Shaping a nanobody against an FCP1 homology domain

The surface covered by this nanobody belongs to an FCP1 homology domain-containing protein from Ignavibacteriota. It combines a largely nonpolar patch, formed mostly by loops, with a charged helix and tail near the end of the chain.

Target sequence: MKILLDIDDTALITKDRGKTWSEHPLLRALINQYDVVLYSGNPEIAKYHKEWKTKGYIPKGSDYLPKAEVLIDNDSDLWKETVEVKKCYKSIDSFLKSTRKQK

Starting nanobody: QVQLVESGGGLVQPGGSLRLSCAASGRSFDDEDIVAIAWFRQAPGQGLEAVATILLGDDSTYYADSVKGRFTISRDNSKNTLYLQMNSLRAEDTAVYYCAAFAADYGDTTYWGQGTLVTVSS

In silico complex, binder last:
């Protein structure tokens, strides 16, 4: 299963409105179980791709139309129009909840 | 809503041990919408770091590389409480430690505790 994953407020979380950031605590579980491709406007997207060893990365705003099974993006209502996916989730949490109920 | 209260922080010497607790109220960790529970830390002048996580359901655990082999996350469902056993403490473990619960309900809400200070110093 291929997943498009946003960075800001999705793969990275904050408790102080962006003053400090942490990796989402389930990010490793997601990347280890699925073919994750970053899909983000974050200018450090290539760095995170290398650091997290994702399958690839696609900057937002390009002419490229990404295809996957799933989009995980806190702003998925906005970005679902820029991708070709079967389903959207607003968080890694909500996606993993959906897979837990299927097991 | 979930209310999280951390306790067990304090001053400890390098090489020492400490156990943190996070008591939850309002909702049980058995609630189907609670997906994960985790410890985070923030050292002075540093970013927020996920330290240890339980993925609820199968109770698989995940640790930051900096704490593997030294820290153990666990829970006691009958007490609705999350624990962090910290062994072989180092000065760089000095931080405010936060408990967090990740809910995959309507709001996709993360609940945070207020934090407990751990100071590792001679």

All structures and outcomes below are model predictions, untested by experiment. Numbering is sequential along each chain and follows no antibody scheme. Each variant is made from the parent, the best design so far, and compared with it. Mutations are always in the binder, within its three variable loops, the CDRs.

The first variant carries p.Ala36Val in CDR1, where alanine rests against target Leu26. The calculation favors it, and it becomes the parent. Valine keeps the same partner, and its extra methyl groups probably fill the space beside the leucine better.

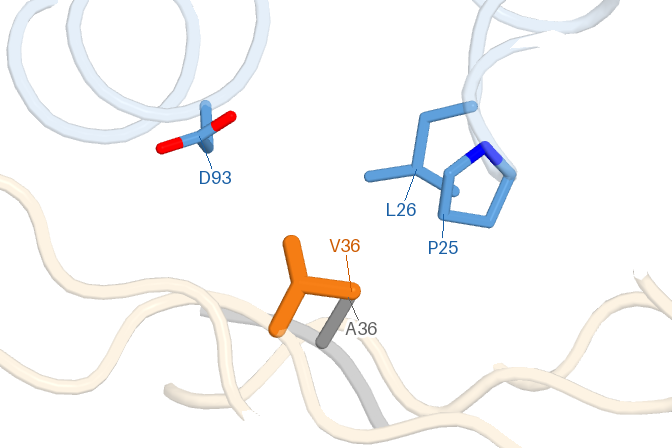
The p.Ala36Val site, with the old side chain gray, the new one orange, and target Pro25, Leu26 and Asp93 blue. Only one of the repeated predictions is pictured each time, with dashes for its possible hydrogen bonds; a bond that most other predictions lack is treated as absent in the text.

In CDR3, p.Phe102Arg replaces a ring that lies against target Ile13, His24, Pro25 and Asp93. Predicted affinity is far lower, and the binder cannot be placed reliably. Arginine could in principle pair with Asp93, but it likely suits the nonpolar neighbours poorly.

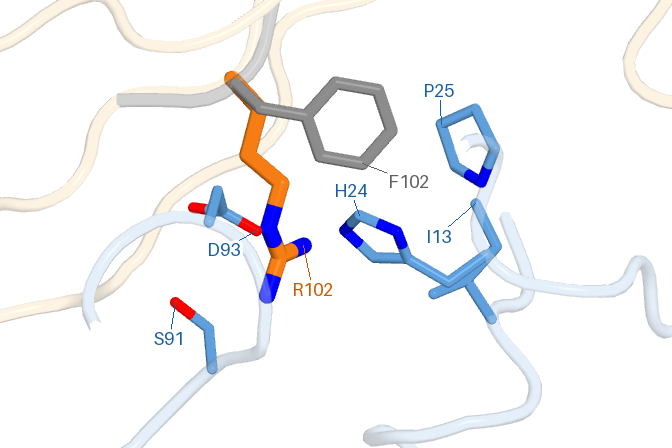
The p.Phe102Arg variant laid onto the parent's pose, with target Ile13, His24, Pro25 and Asp93.

Next come p.Ile37Leu, p.Leu56Gly and p.Asp108Gly together. Ile37 has no consistent partner, Leu56 makes a backbone hydrogen bond to target Arg100, and Asp108 hydrogen-bonds to target Ser91 and Ser94. The variant is strongly disfavored by the calculation. No dependable pose emerges; lost hydrogen bonds and looser loops are both plausible causes.

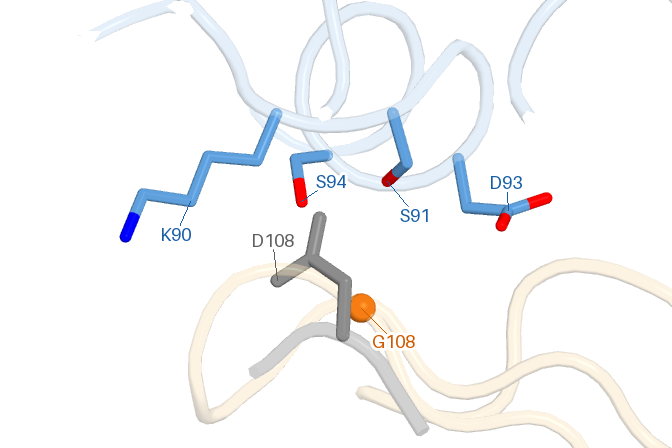
The p.Asp108Gly site with target Lys90, Ser91, Asp93 and Ser94.

The single mutation p.Asp108Gln replaces that serine-binding aspartate, which also sits near the like charge of target Asp93. The modelled interaction gets weaker. Glutamine contacts target Lys90 and bonds to Ser91 but not Ser94, while binder Leu55 gains contact with target Arg100. Removing the charge is evidently not enough, perhaps because the longer side chain fits less well.

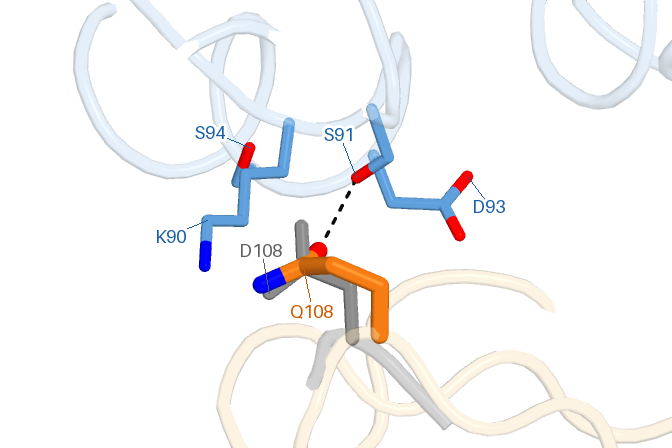
The p.Asp108Gln site with target Lys90, Ser91, Asp93 and Ser94.

Another variant combines p.Ala38Pro, p.Thr53Leu and p.Ala104Asp. On the target, Ala38 touches Pro25, Thr53 touches Pro25 and Leu26, and Ala104 touches Ser94. It is far inferior by the score, with no trustworthy binding geometry. Proline may distort the backbone, leucine may crowd the patch, or aspartate may repel target Asp93.

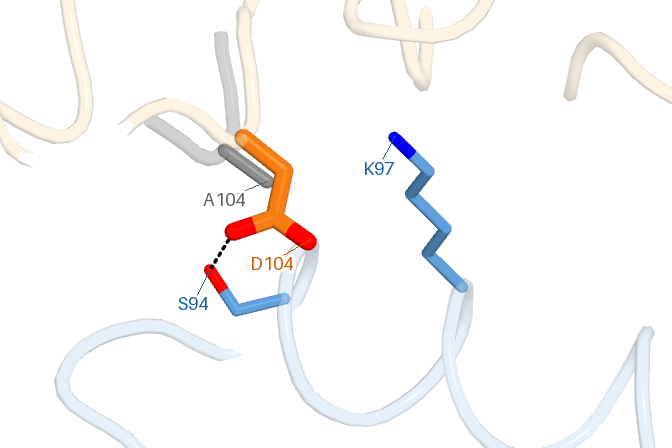
The p.Ala104Asp site with target Ser94 and Lys97.

Within CDR2, p.Thr53Val, p.Leu56Asp and p.Tyr62Trp alter the threonine over target Pro25 and Leu26, the leucine bonded through backbone to target Arg100, and a tyrosine against target Leu26 and Ala29. The set is predicted to destabilize the complex greatly. Its pose is too uncertain for contacts to explain why.

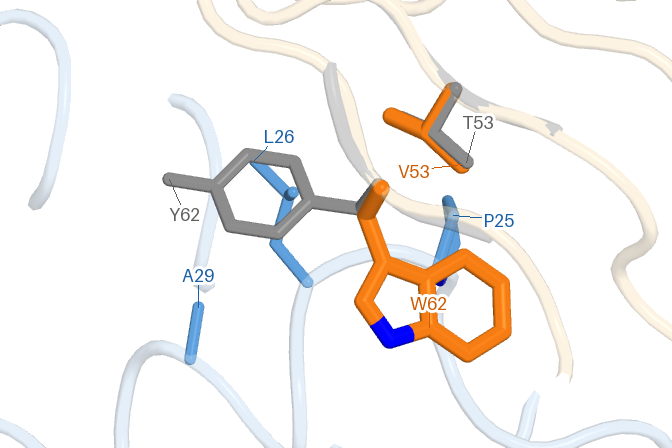
The p.Tyr62Trp and p.Thr53Val mutations laid onto the parent's pose, with target Pro25, Leu26 and Ala29.

Now consider p.Val36Ala, p.Ala103Ser and p.Asp108Asn. Val36 leans on target Leu26, Ala103 grazes target Asp93, and Asp108 holds the two target serines. Predicted affinity is much higher, and all three mutations pass into the new parent.

Asn108 rests against target Lys90 and hydrogen-bonds to its backbone, Ala36 just reaches target Asp93, and Ser103 has no lasting contact. Elsewhere, binder Leu55 moves from target Leu26 to Lys97, binder Asp58 meets target Arg100, and binder Tyr62 hydrogen-bonds to that arginine. Binder Asp33 loses its salt bridge to target Lys97, and binder Ala38 leaves target Pro25. Asparagine plausibly relieves charge repulsion without glutamine's extra length, but the gain cannot be assigned to any one mutation.

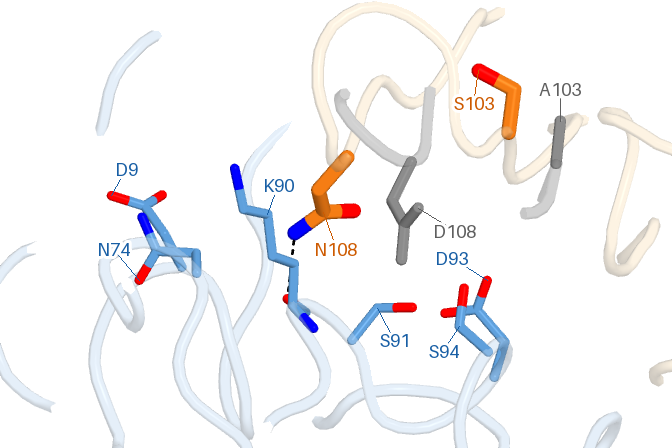
The p.Asp108Asn and p.Ala103Ser sites, with target residues including Lys90, Ser91, Asp93 and Ser94.

With p.Val35Ile, a CDR1 residue lying against target Asp93 and Lys97 grows by one carbon. The score is essentially unchanged, and the parent stays. Isoleucine has the same partners, so the added carbon seems to find nothing useful.

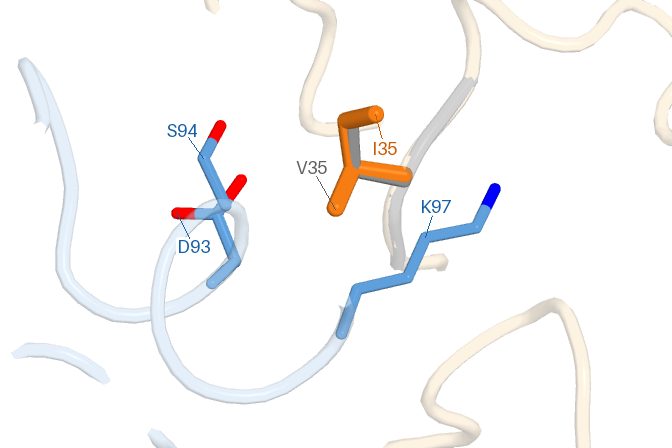
The p.Val35Ile site with target Asp93, Ser94 and Lys97.

The next variant joins p.Leu56Arg, p.Tyr106Ser and p.Asn108Gly. Leu56 now only brushes target Lys97, Tyr106 has no regular partner, and Asn108 holds target Lys90. The calculation strongly disfavors it and settles on no clear pose. Glycine cannot make the amide's hydrogen bond, and arginine brings positive charge toward a basic region; either could contribute.

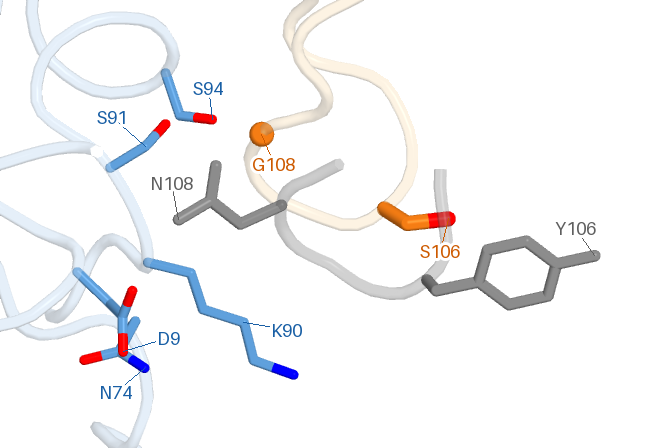
The p.Asn108Gly and p.Tyr106Ser sites with target Asp9, Asn74, Lys90, Ser91 and Ser94.

In the combination p.Ala38Thr, p.Leu55Gln and p.Gly57His, the alanine has no stable contact, the leucine lies on target Leu96 and Lys97, and the glycine skims target Lys97, Gln102 and Lys103. The modelled interaction gets much weaker. Thr38 meets target Pro25, Gln55 target Leu26, and His57 bonds to target Arg100 and Lys103. Although binder Asp33 regains its salt bridge, binder Asp58 and Tyr62 lose their hold on Arg100, and Asn108 loses its bond to target Lys90. The new contacts apparently do not repay those displaced.

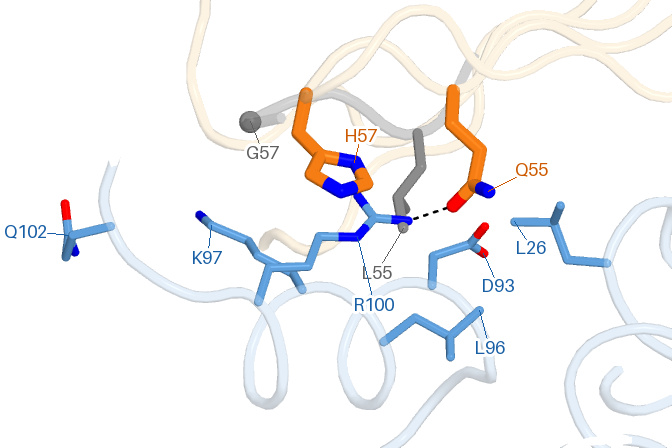
The p.Leu55Gln and p.Gly57His sites, with target residues including Leu26, Leu96, Lys97 and Arg100.

Taken alone, p.Tyr62Trp replaces the ring that contacts target Leu26 and Ala29 and hydrogen-bonds to Arg100. Predicted affinity is far lower. Tryptophan only grazes target Pro25 and Leu26, even as binder Asp58 gains a salt bridge to Arg100. The site probably needs tyrosine's particular shape and hydroxyl group.

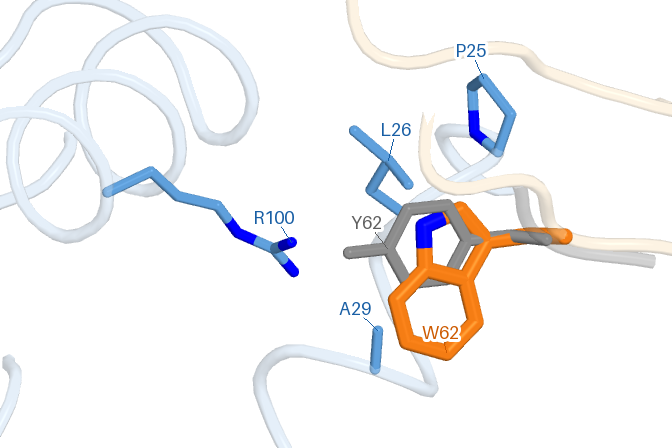
The p.Tyr62Trp site with target Pro25, Leu26, Ala29 and Arg100.

The mutation p.Ala38Val enlarges a residue with no persistent target contact. This variant is inferior by the score. Valine makes slight contact with target Leu26 and the binder sits differently, suggesting that a small residue here helps preserve the parent's fit.

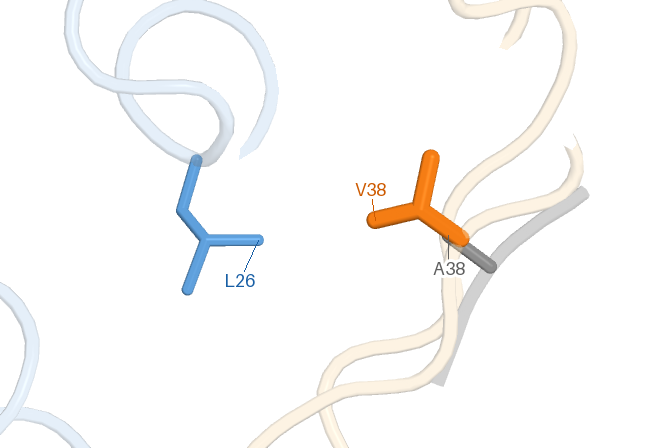
The p.Ala38Val site and target Leu26, with the parent laid onto the new pose.

Together, p.Val35Asn, p.Asp58Phe and p.Tyr62Leu change the valine on target Asp93 and Lys97, the aspartate that contacts target Arg100 and makes a backbone bond to Lys103, and the tyrosine linking target Leu26, Ala29 and Arg100. They are predicted to destabilize the complex severely. No reliable arrangement is found, possibly because several supports change at once.

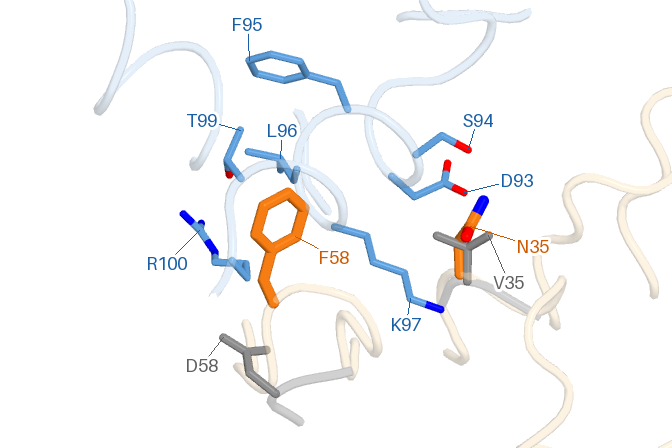
The p.Val35Asn and p.Asp58Phe mutations laid onto the parent's pose, with target residues including Asp93, Lys97 and Arg100.

With p.Gly57Glu, an acidic side chain appears where glycine lightly touches target Lys97, Gln102 and Lys103. The variant is heavily disfavored by the calculation. Glutamate lies against target Lys97 and Arg100, binder Asp58 forms a salt bridge with Arg100, and binder Ala38 regains target Pro25. These gains do not explain the result; the loop may need a backbone shape that glycine adopts most easily.

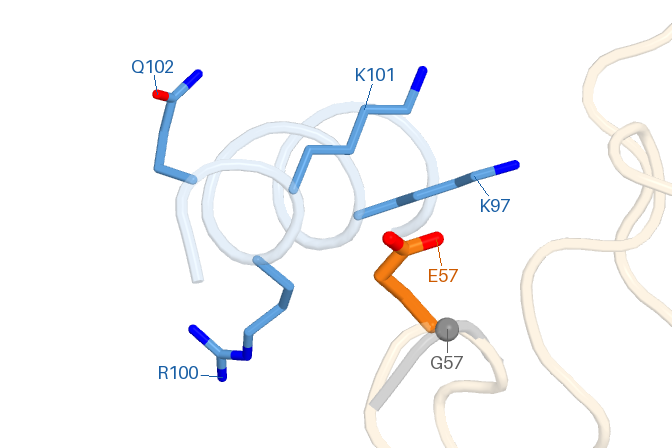
The p.Gly57Glu site with target Lys97, Arg100, Lys101 and Gln102.

A further variant brings p.Ala38Val, p.Thr53Tyr and p.Asp58Gln to the unengaged alanine, the threonine on target Pro25 and Leu26, and the aspartate at target Arg100 and Lys103. It is far inferior by the score. In a changed pose, Val38 brushes target Leu26, Tyr53 meets target Ala29, and Gln58 meets target Gln33. Added bulk may displace the binder, and p.Ala38Val already shifts it unaided.

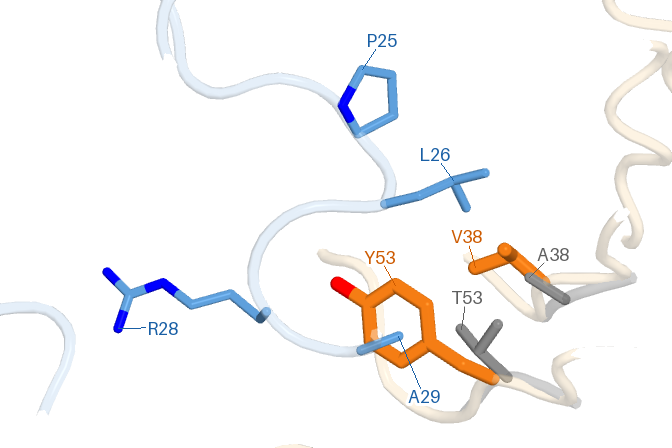
The p.Thr53Tyr and p.Ala38Val sites and target Pro25, Leu26, Arg28 and Ala29, with the parent laid onto the new pose.

By itself, p.Leu56Gly removes a CDR2 side chain at a position that scarcely reaches target Lys97. Predicted affinity is about the same, and the parent is kept. Glycine retains the faint contact and binder Leu55 gains target Asp93, so the side chain at 56 appears dispensable in this parent.

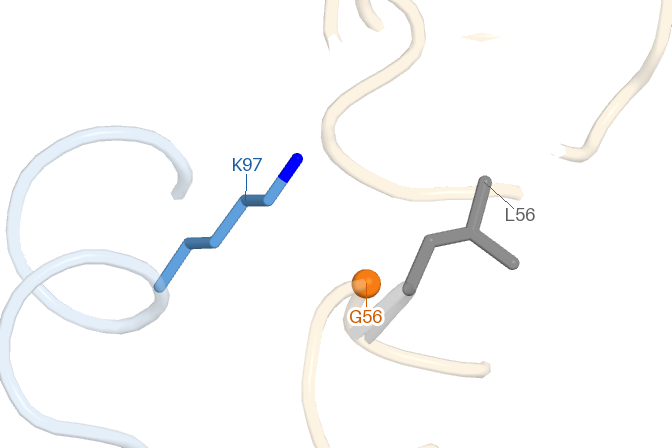
The p.Leu56Gly site with target Lys97.

The best design overall is the one produced by p.Val36Ala, p.Ala103Ser and p.Asp108Asn. Because position 36 returns to alanine, it differs from the start only at 103 and 108. Its predicted affinity is far higher than the starting nanobody's, and its interface is modelled with confidence.

Final nanobody: QVQLVESGGGLVQPGGSLRLSCAASGRSFDDEDIVAIAWFRQAPGQGLEAVATILLGDDSTYYADSVKGRFTISRDNSKNTLYLQMNSLRAEDTAVYYCAAFSADYGNTTYWGQGTLVTVSS

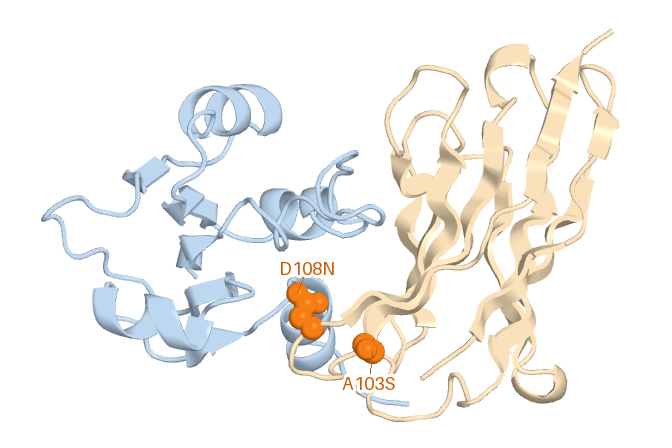
The final complex, with the target pale blue, the binder pale orange, and side chains that differ from the start as orange spheres.

The predictions favor a binder that covers the target's loop patch with largely nonpolar side chains. Binder Phe102 supplies an aromatic ring over target Ile13, His24 and Pro25, with compact Thr53 nearby. The binder's framework residues Phe40, Leu48, Ala50, Tyr98 and Trp112 extend this cover, though none is varied here.

Along the target's helix and tail, the preferred binder has tyrosine at 62 to reach target Arg100, valine or isoleucine at 35, and glycine at 57. Leu55, Asp58 and a short neutral amide at 108 also belong to the favored arrangement, although their support comes from combined mutations. The calculations argue against arginine at 102, tryptophan at 62, glutamine at 108 and extra bulk at 38 or 57. A new salt bridge to this basic surface is no guarantee of progress, since every variant that gains one has much lower predicted affinity.